User: The target is cytochrome b-c1 complex subunit 7 from flowering plants: MASSFLQRLVDPKKNFLARLHMKSVSNRLRKYGLRYDDLYDPMYDLDIKEALNRLPSEVVDARNQRLKRAMDLSMKHEYLPDDLQAVQTPFRSYLQGMLALVKRERAEREALGALPLYQRTIP

The starting binder is a nanobody: EVQLVESGGGVVQPGGSLRLSCAASGFIFNILAMSWVRQAPGKGPEWVSWILPILYLTFYADSVKGRFTISRDNSKNTLYLQMNSLRPEDTALYYCARDPGFDGRGGLAYSSQGTLVTVSS

Here is the predicted structure of the unmutated complex.
């Protein structure tokens, strides 16, 4: 069955299996009309919540519409029609840049908070 | 380190049921998408089921829709697959998998062992 010395499903250095896995993820995202960035959950990450708050309302509204559609498809055990699946762009990012900015700003605030500015300047 | 350990496999008659478990450690479980993947003898890997962290959306391969149910218990860091109405073609080695992390740091991860399900008369 599976090789005991090198399990091809659990070899982190085998990019071939990772590519097959990511292709499967891409196909599933297309079936439900989702983008990878739609999967980020603001409920569990304040940086994601802040990033979504900063994005243009049109982008957030489109994200919410994709999530609502995916929920309906999931509950009905249906997929998008094939022609709509074909035009999906599952890896077209809209969140990653803003999220990186939010994380950088938070790290800067934490660094400043850890160093008392008042004490640095007193001769 | 990331660890995924499956259990609950066994031999069962057609029409029977099994519940697989996947105990996870070494990462923040509740923010990641998780899947079950199976590999039947002589076949390549097949995605069975997928549960997303957002809205807990669940998705299934056509071959298992209506028979299998994926779930997660974030308090126990455990992923489950309830398999009902089992058929001989469900015979396979079942693995849980962590999909890529949402913070950009996680890679794909699979269990090193899997759990064997055999459905035969």
């Amino acid at each position: 069955m599976a090789s005991s010395f090198l399990q091809r499903l659990v070899d982190p250095k085998k990019n071939f299996l990772a590519r097959l896995h990511m292709k499967s993820v891409s196909n599933r995202l297309r079936k439900y009309g989702l983008r990878y960035d739609d999967l980020y959950d603001p409920m569990y990450d304040l940086d994601i919540k802040e990033a979504l708050n900063r994005l243009p309302s049109e982008v957030v509204d489109a994200r919410n519409q994709r999530l609502k559609r995916a929920m309906d498809l999931s509950m009905k055990h249906e997929y998008l029609p094939d022609d709509l699946q074909a035009v999906q762009t599952p890896f077209r990012s809209y969140l990653q840049g803003m999220l990186a900015l939010v994380k950088r700003e938070r790290a800067e605030r934490e660094a400043l908070g850890a160093l008392p500015l008042y004490q640095r300047t007193i001769p | 380190e990331v660890q995924l350990v499956e259990s609950g496999g066994g031999v069962v008659q057609p029409g029977g049921s099994l519940r697989l478990s996947c105990a996870a450690s070494g990462f923040i479980f509740n923010i990641l998408a998780m899947s079950w993947v199976r590999q039947a003898p002589g076949k390549g890997p097949e995605w069975v089921s997928w549960i997303l962290p957002i809205l807990y959306l669940t998705f299934y391969a056509d071959s298992v829709k209506g028979r299998f149910t994926i779930s997660r218990d974030n308090s126990k860091n455990t992923l489950y697959l309830q398999m009902n109405s089992l058929r001989p073609e469900d015979t396979a080695l079942y693995y849980c998998a962590r999909d890529p992390g949402f913070d950009g740091r996680g890679g794909l991860a699979y269990s090193s062992q899997g759990t064997l399900v055999t459905v035969s008369s």

Where do they meet?

Expert: Every structure here is predicted, and every binding outcome is computed from those structures rather than measured. Numbering is sequential along each chain, not by an antibody scheme.

The site is mostly helical. In the nanobody's second binding loop, CDR2, residues L52, I54, L55 and L57 cover a patch including target L39, L67 and M71. Nearby, binder W47 and W50 lie against target R28, and binder F59 against target Y32. The third loop, CDR3, reaches target H21, Y36 and Y40.

User: How does W50Y with I54R look for binding?

Expert: Very poor; predicted binding deteriorates sharply. Originally W50 rests on target R28 and L29, and I54 on target L39, D41 and L67. The mutant cannot be placed reliably, and neither change can be singled out. The starting design remains the baseline.

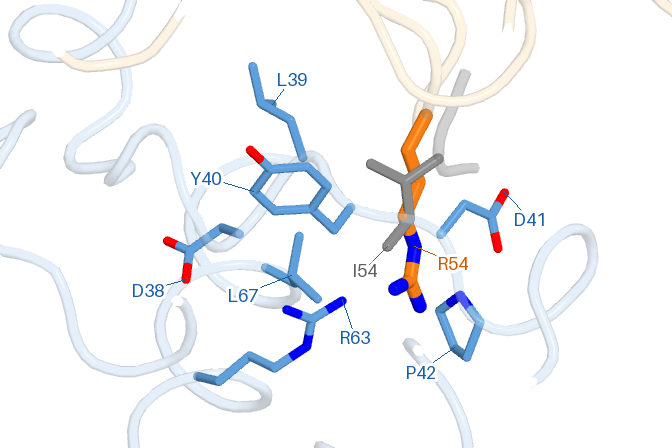
I54R near target L39, D41 and L67, with the old side chain gray, the new one orange and target residues blue. These views use one predicted model apiece and draw its polar contacts as dashes; the description keeps to bonds found in a majority of the models.

User: Does P53L make this a better binder?

Expert: Yes, it is predicted to. Proline only grazes target L39 and D41, whereas leucine settles against D41 and Y44, plausibly thanks to its longer reach. The binder shifts, bringing its L32 onto target Y36, L39 and Y40, while its P100 loses target M22 and Y36, and its L108 loses target A18. P53L joins the baseline.

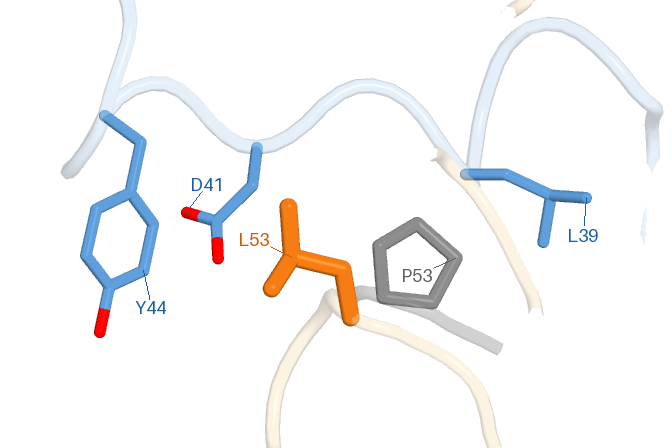
P53L beside target L39, D41 and Y44.

User: Is F29Y with T58D likely to make the binder stickier?

Expert: No, it is predicted to be far less sticky, with no dependable placement. In the baseline, F29 touches target Y44 and the backbone of T58 hydrogen-bonds to target S74. The added hydroxyl, the new charge or both could be responsible.

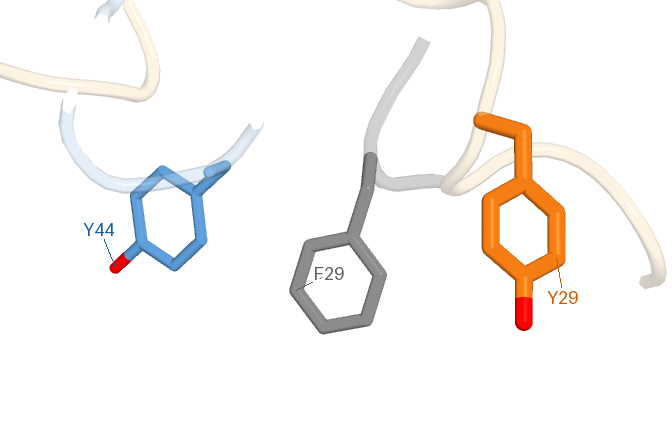
F29Y laid onto the baseline pose, beside target Y44.

User: Would L52F hurt how the binder sticks?

Expert: Yes, it's predicted to hurt. Phenylalanine keeps leucine's contact with target L39 and adds L29, but the binder moves, losing the packing of its L53 on target Y44 and its D99 on target Y36. The ring seems to fit at the expense of contacts elsewhere.

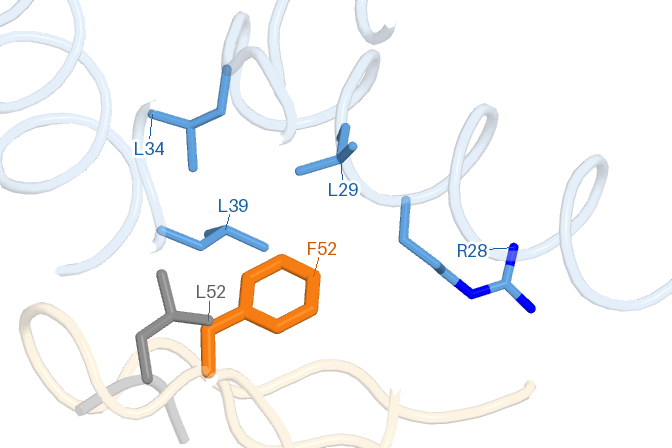
L52F among target R28, L29, L34 and L39.

User: How does F59I look for binding?

Expert: Poor; computed binding falls steeply. F59 lies against target Y32, and the mutant has no trustworthy pose. A branched aliphatic side chain may be unable to reproduce that fit between rings.

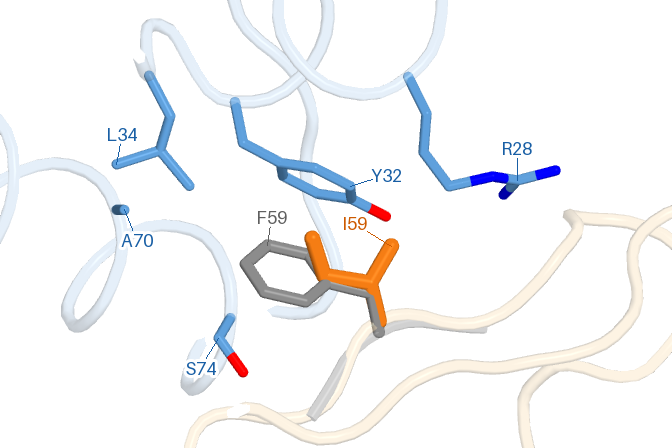
F59I laid onto the baseline pose, near target Y32 and S74.

User: Does F59W make it a better binder?

Expert: No, a much worse one in the prediction, with its position unresolved. Tryptophan is aromatic too, so the space beside target Y32 appears to suit phenylalanine's particular size and shape.

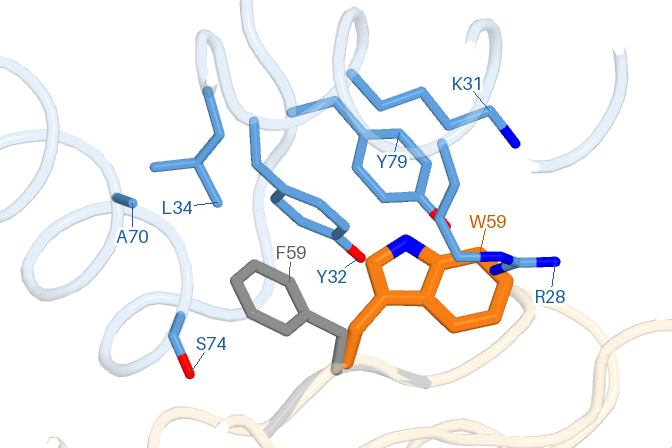
F59W laid onto the baseline pose, near target K31, Y32 and S74.

User: Is I54K likely to make it stickier?

Expert: No, it is expected to be much less sticky, and no clear complex emerges. Lysine might seem a partner for target D41, but isoleucine also touches target L39 and L67, hydrophobic neighbors that probably accommodate a charge badly.

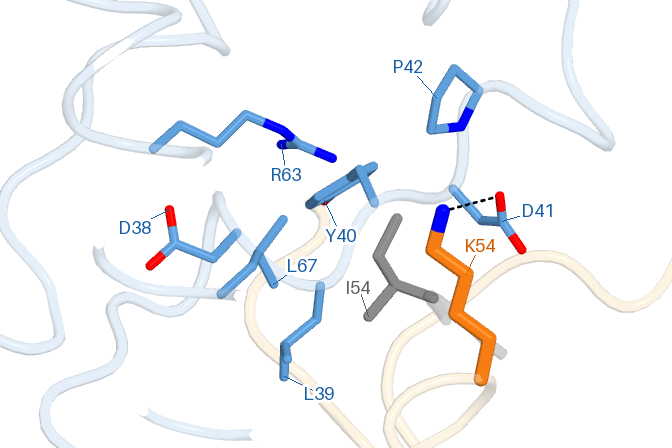
I54K near target L39, D41, R63 and L67.

User: Would L55G hurt binding?

Expert: Yes, it's predicted to hurt badly, leaving the pose uncertain. In this baseline L55 only brushes target L67, so contacts hardly explain the loss. Glycine may make the loop too flexible.

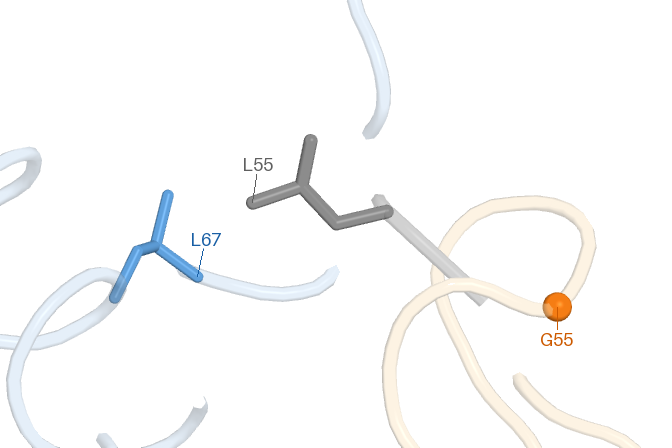
L55G laid onto the baseline pose, beside target L67.

User: How does L53Y look?

Expert: Poor; modelled binding deteriorates greatly. L53 sits against target D41 and Y44, while the tyrosine mutant finds no convincing fit. This spot apparently has room for leucine but not for a long, rigid ring.

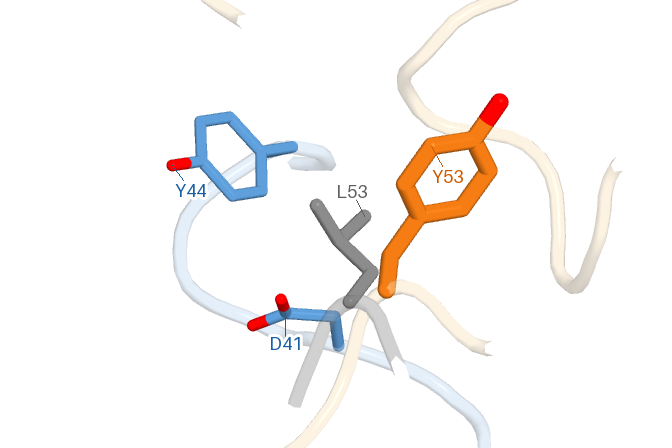
L53Y beside target D41 and Y44.

User: Does L108Q make a better binder?

Expert: No, a worse one by prediction. L108, in CDR3, leans on target H21, whereas the more polar glutamine holds no lasting contact. As the binder shifts, its T58 gains a backbone hydrogen bond to target Y32, but its D99 loses both packing and a hydrogen bond with target Y36.

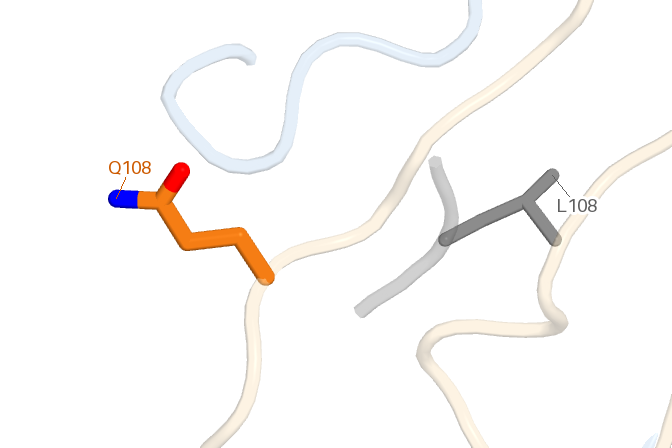
L108Q, with the old binder laid onto the new pose and no target residue close enough to draw.

User: Is Y110N likely to make it stickier?

Expert: No, it is computed to be far less sticky, with no reliable docking. Y110 touches target L9, V10 and H21 in the starting design but has no consistent partner in this baseline, so contacts leave the result unexplained.

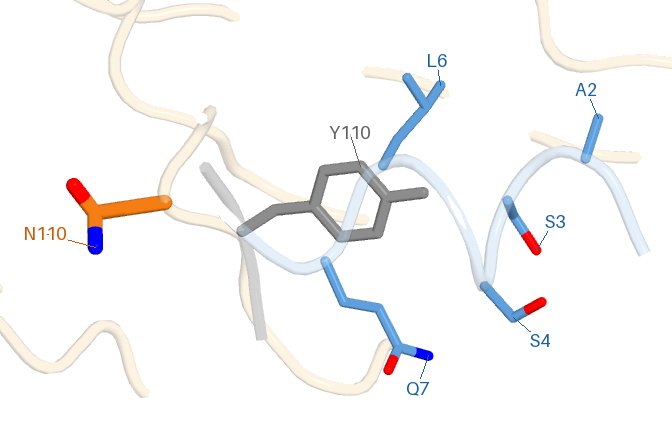
Y110N laid onto the baseline pose, near target S3, L6 and Q7.

User: Would L108S hurt how it sticks?

Expert: Yes, it's predicted to hurt severely, and the binder's placement becomes doubtful. Both polar replacements fare worse than leucine, the shorter one more so, suggesting that nonpolar bulk matters beside target H21.

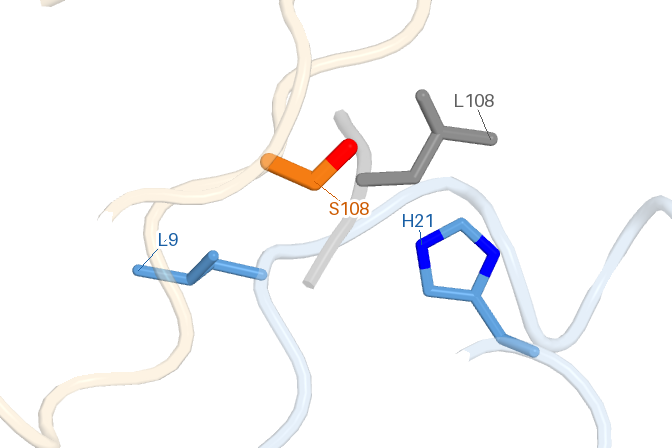
L108S laid onto the baseline pose, near target L9 and H21.

User: How does I54L look for binding?

Expert: Very poor; predicted binding drops sharply, with no settled pose. Leucine matches isoleucine's size and hydrophobicity but branches farther from the backbone, so the fit against target L39, D41 and L67 seems to depend on shape.

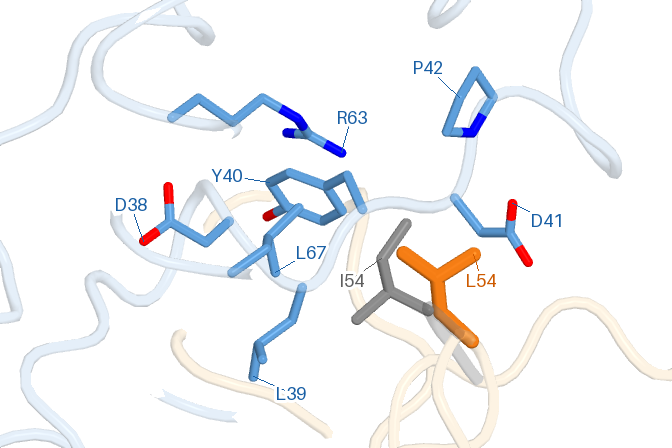
I54L near target L39, D41 and L67.

User: Does I54R alone make a better binder?

Expert: No, a far worse one as modelled, again without a credible complex. Long, charged arginine probably cannot mimic isoleucine against target L39 and L67. This change could account for the earlier double mutant's result, though the effect of W50Y remains unknown.

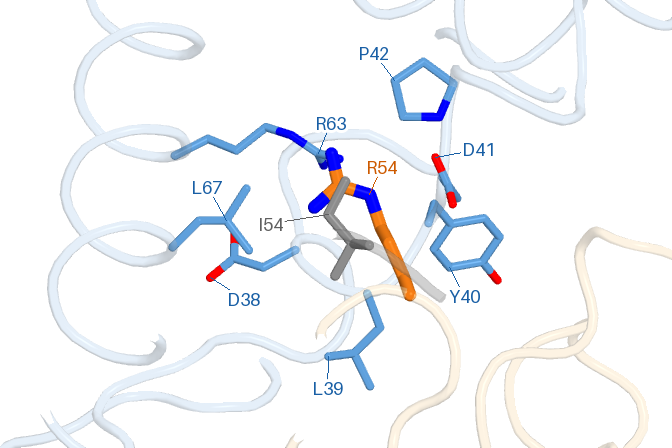
I54R near target D38, L39, D41 and L67.

User: Is I54V likely to make it stickier?

Expert: No, much less sticky in the prediction, and its placement is unclear. Valine keeps isoleucine's branching but is one carbon smaller, which suggests that the patch at target L39 and L67 needs length as well as shape.

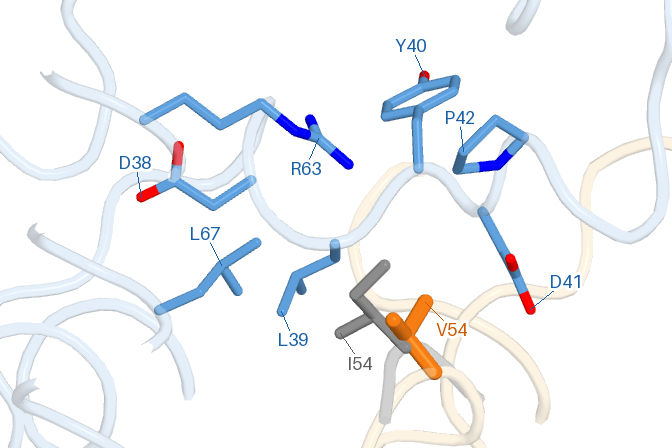
I54V near target L39, D41 and L67.

User: Would I31T with Y56G hurt binding?

Expert: No, it's actually predicted to help. Position 31 has no persistent target contact before or after, and glycine gives up only the faint touch of Y56 on target Y44. The binder repositions, and its Y60 now meets target H77. That may explain the gain, but neither change can be credited alone. Both join P53L in the baseline.

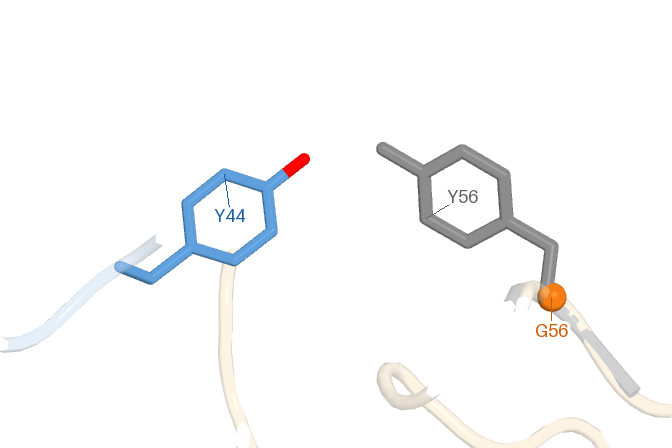
Y56G beside target Y44.

User: How does R105P look?

Expert: Promising: predicted binding improves. The pose shifts, but neither residue steadily touches the target, so direct contacts offer no explanation. Proline may stiffen CDR3 in a useful shape. R105P joins the baseline.

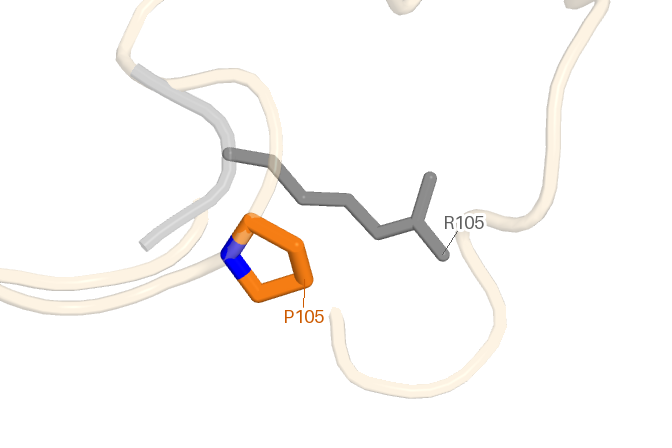
R105P, with no target residue close enough to draw.

User: Does L55G make this baseline a better binder?

Expert: No, it is predicted to be far worse, with no well-defined pose. L55 only skims target D41 and L67, so the repeated loss may reflect a role in shaping the loop. Leucine stays.

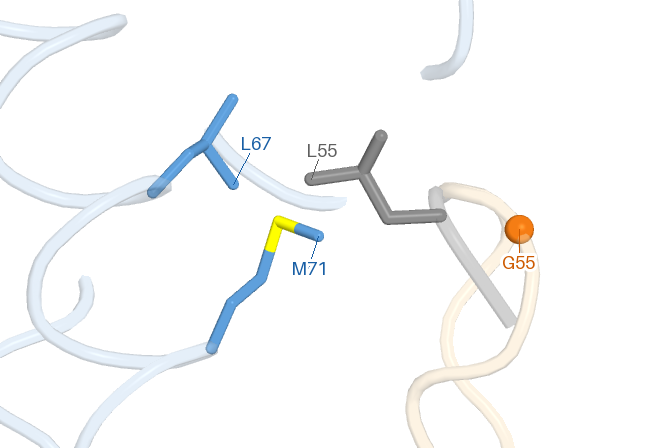
L55G near target L67 and M71.

User: Which design is best overall?

Expert: The one carrying I31T, P53L, Y56G and R105P, which has a confidently modelled interface and far better predicted binding than the start: EVQLVESGGGVVQPGGSLRLSCAASGFIFNTLAMSWVRQAPGKGPEWVSWILLILGLTFYADSVKGRFTISRDNSKNTLYLQMNSLRPEDTALYYCARDPGFDGPGGLAYSSQGTLVTVSS

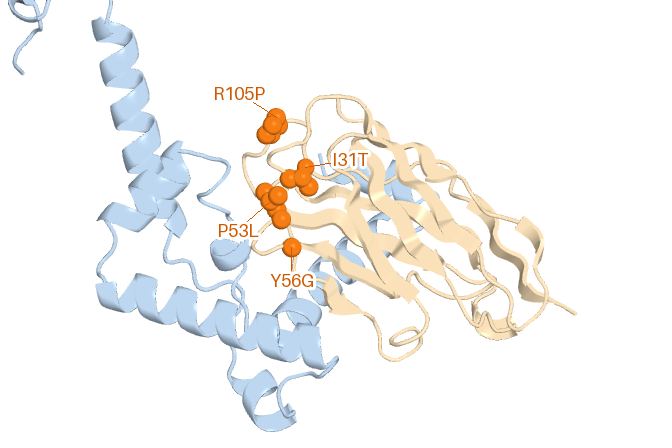
The whole final complex, with the target pale blue, the binder pale orange and the changed side chains as orange spheres.

User: What does this target want from a binder?

Expert: The predictions favor closely fitted aliphatic side chains in CDR2: L52 on target L39, L53 on target D41 and Y44, and specifically isoleucine at 54, against target L39, D41 and L67. Aromatics carry the adjoining surface, with binder W47 and W50 on target R28, F59 on target Y32, and Y60 on target H77. Hydrogen bonds link binder T58, D62 and K65 to target S74, Y79 and H77, respectively. Binder L32, D99 and F102 gather around target Y36, while binder L108 and Y110 cover target H21.

They also favor proline at binder position 105, threonine at 31 together with glycine at 56, and keeping L55 despite its sparse contacts. They argue against rings like phenylalanine at 52 or tyrosine at 53, charge or even small shape changes at 54, glycine at 55, isoleucine or tryptophan at 59, polar residues at 108 and asparagine at 110.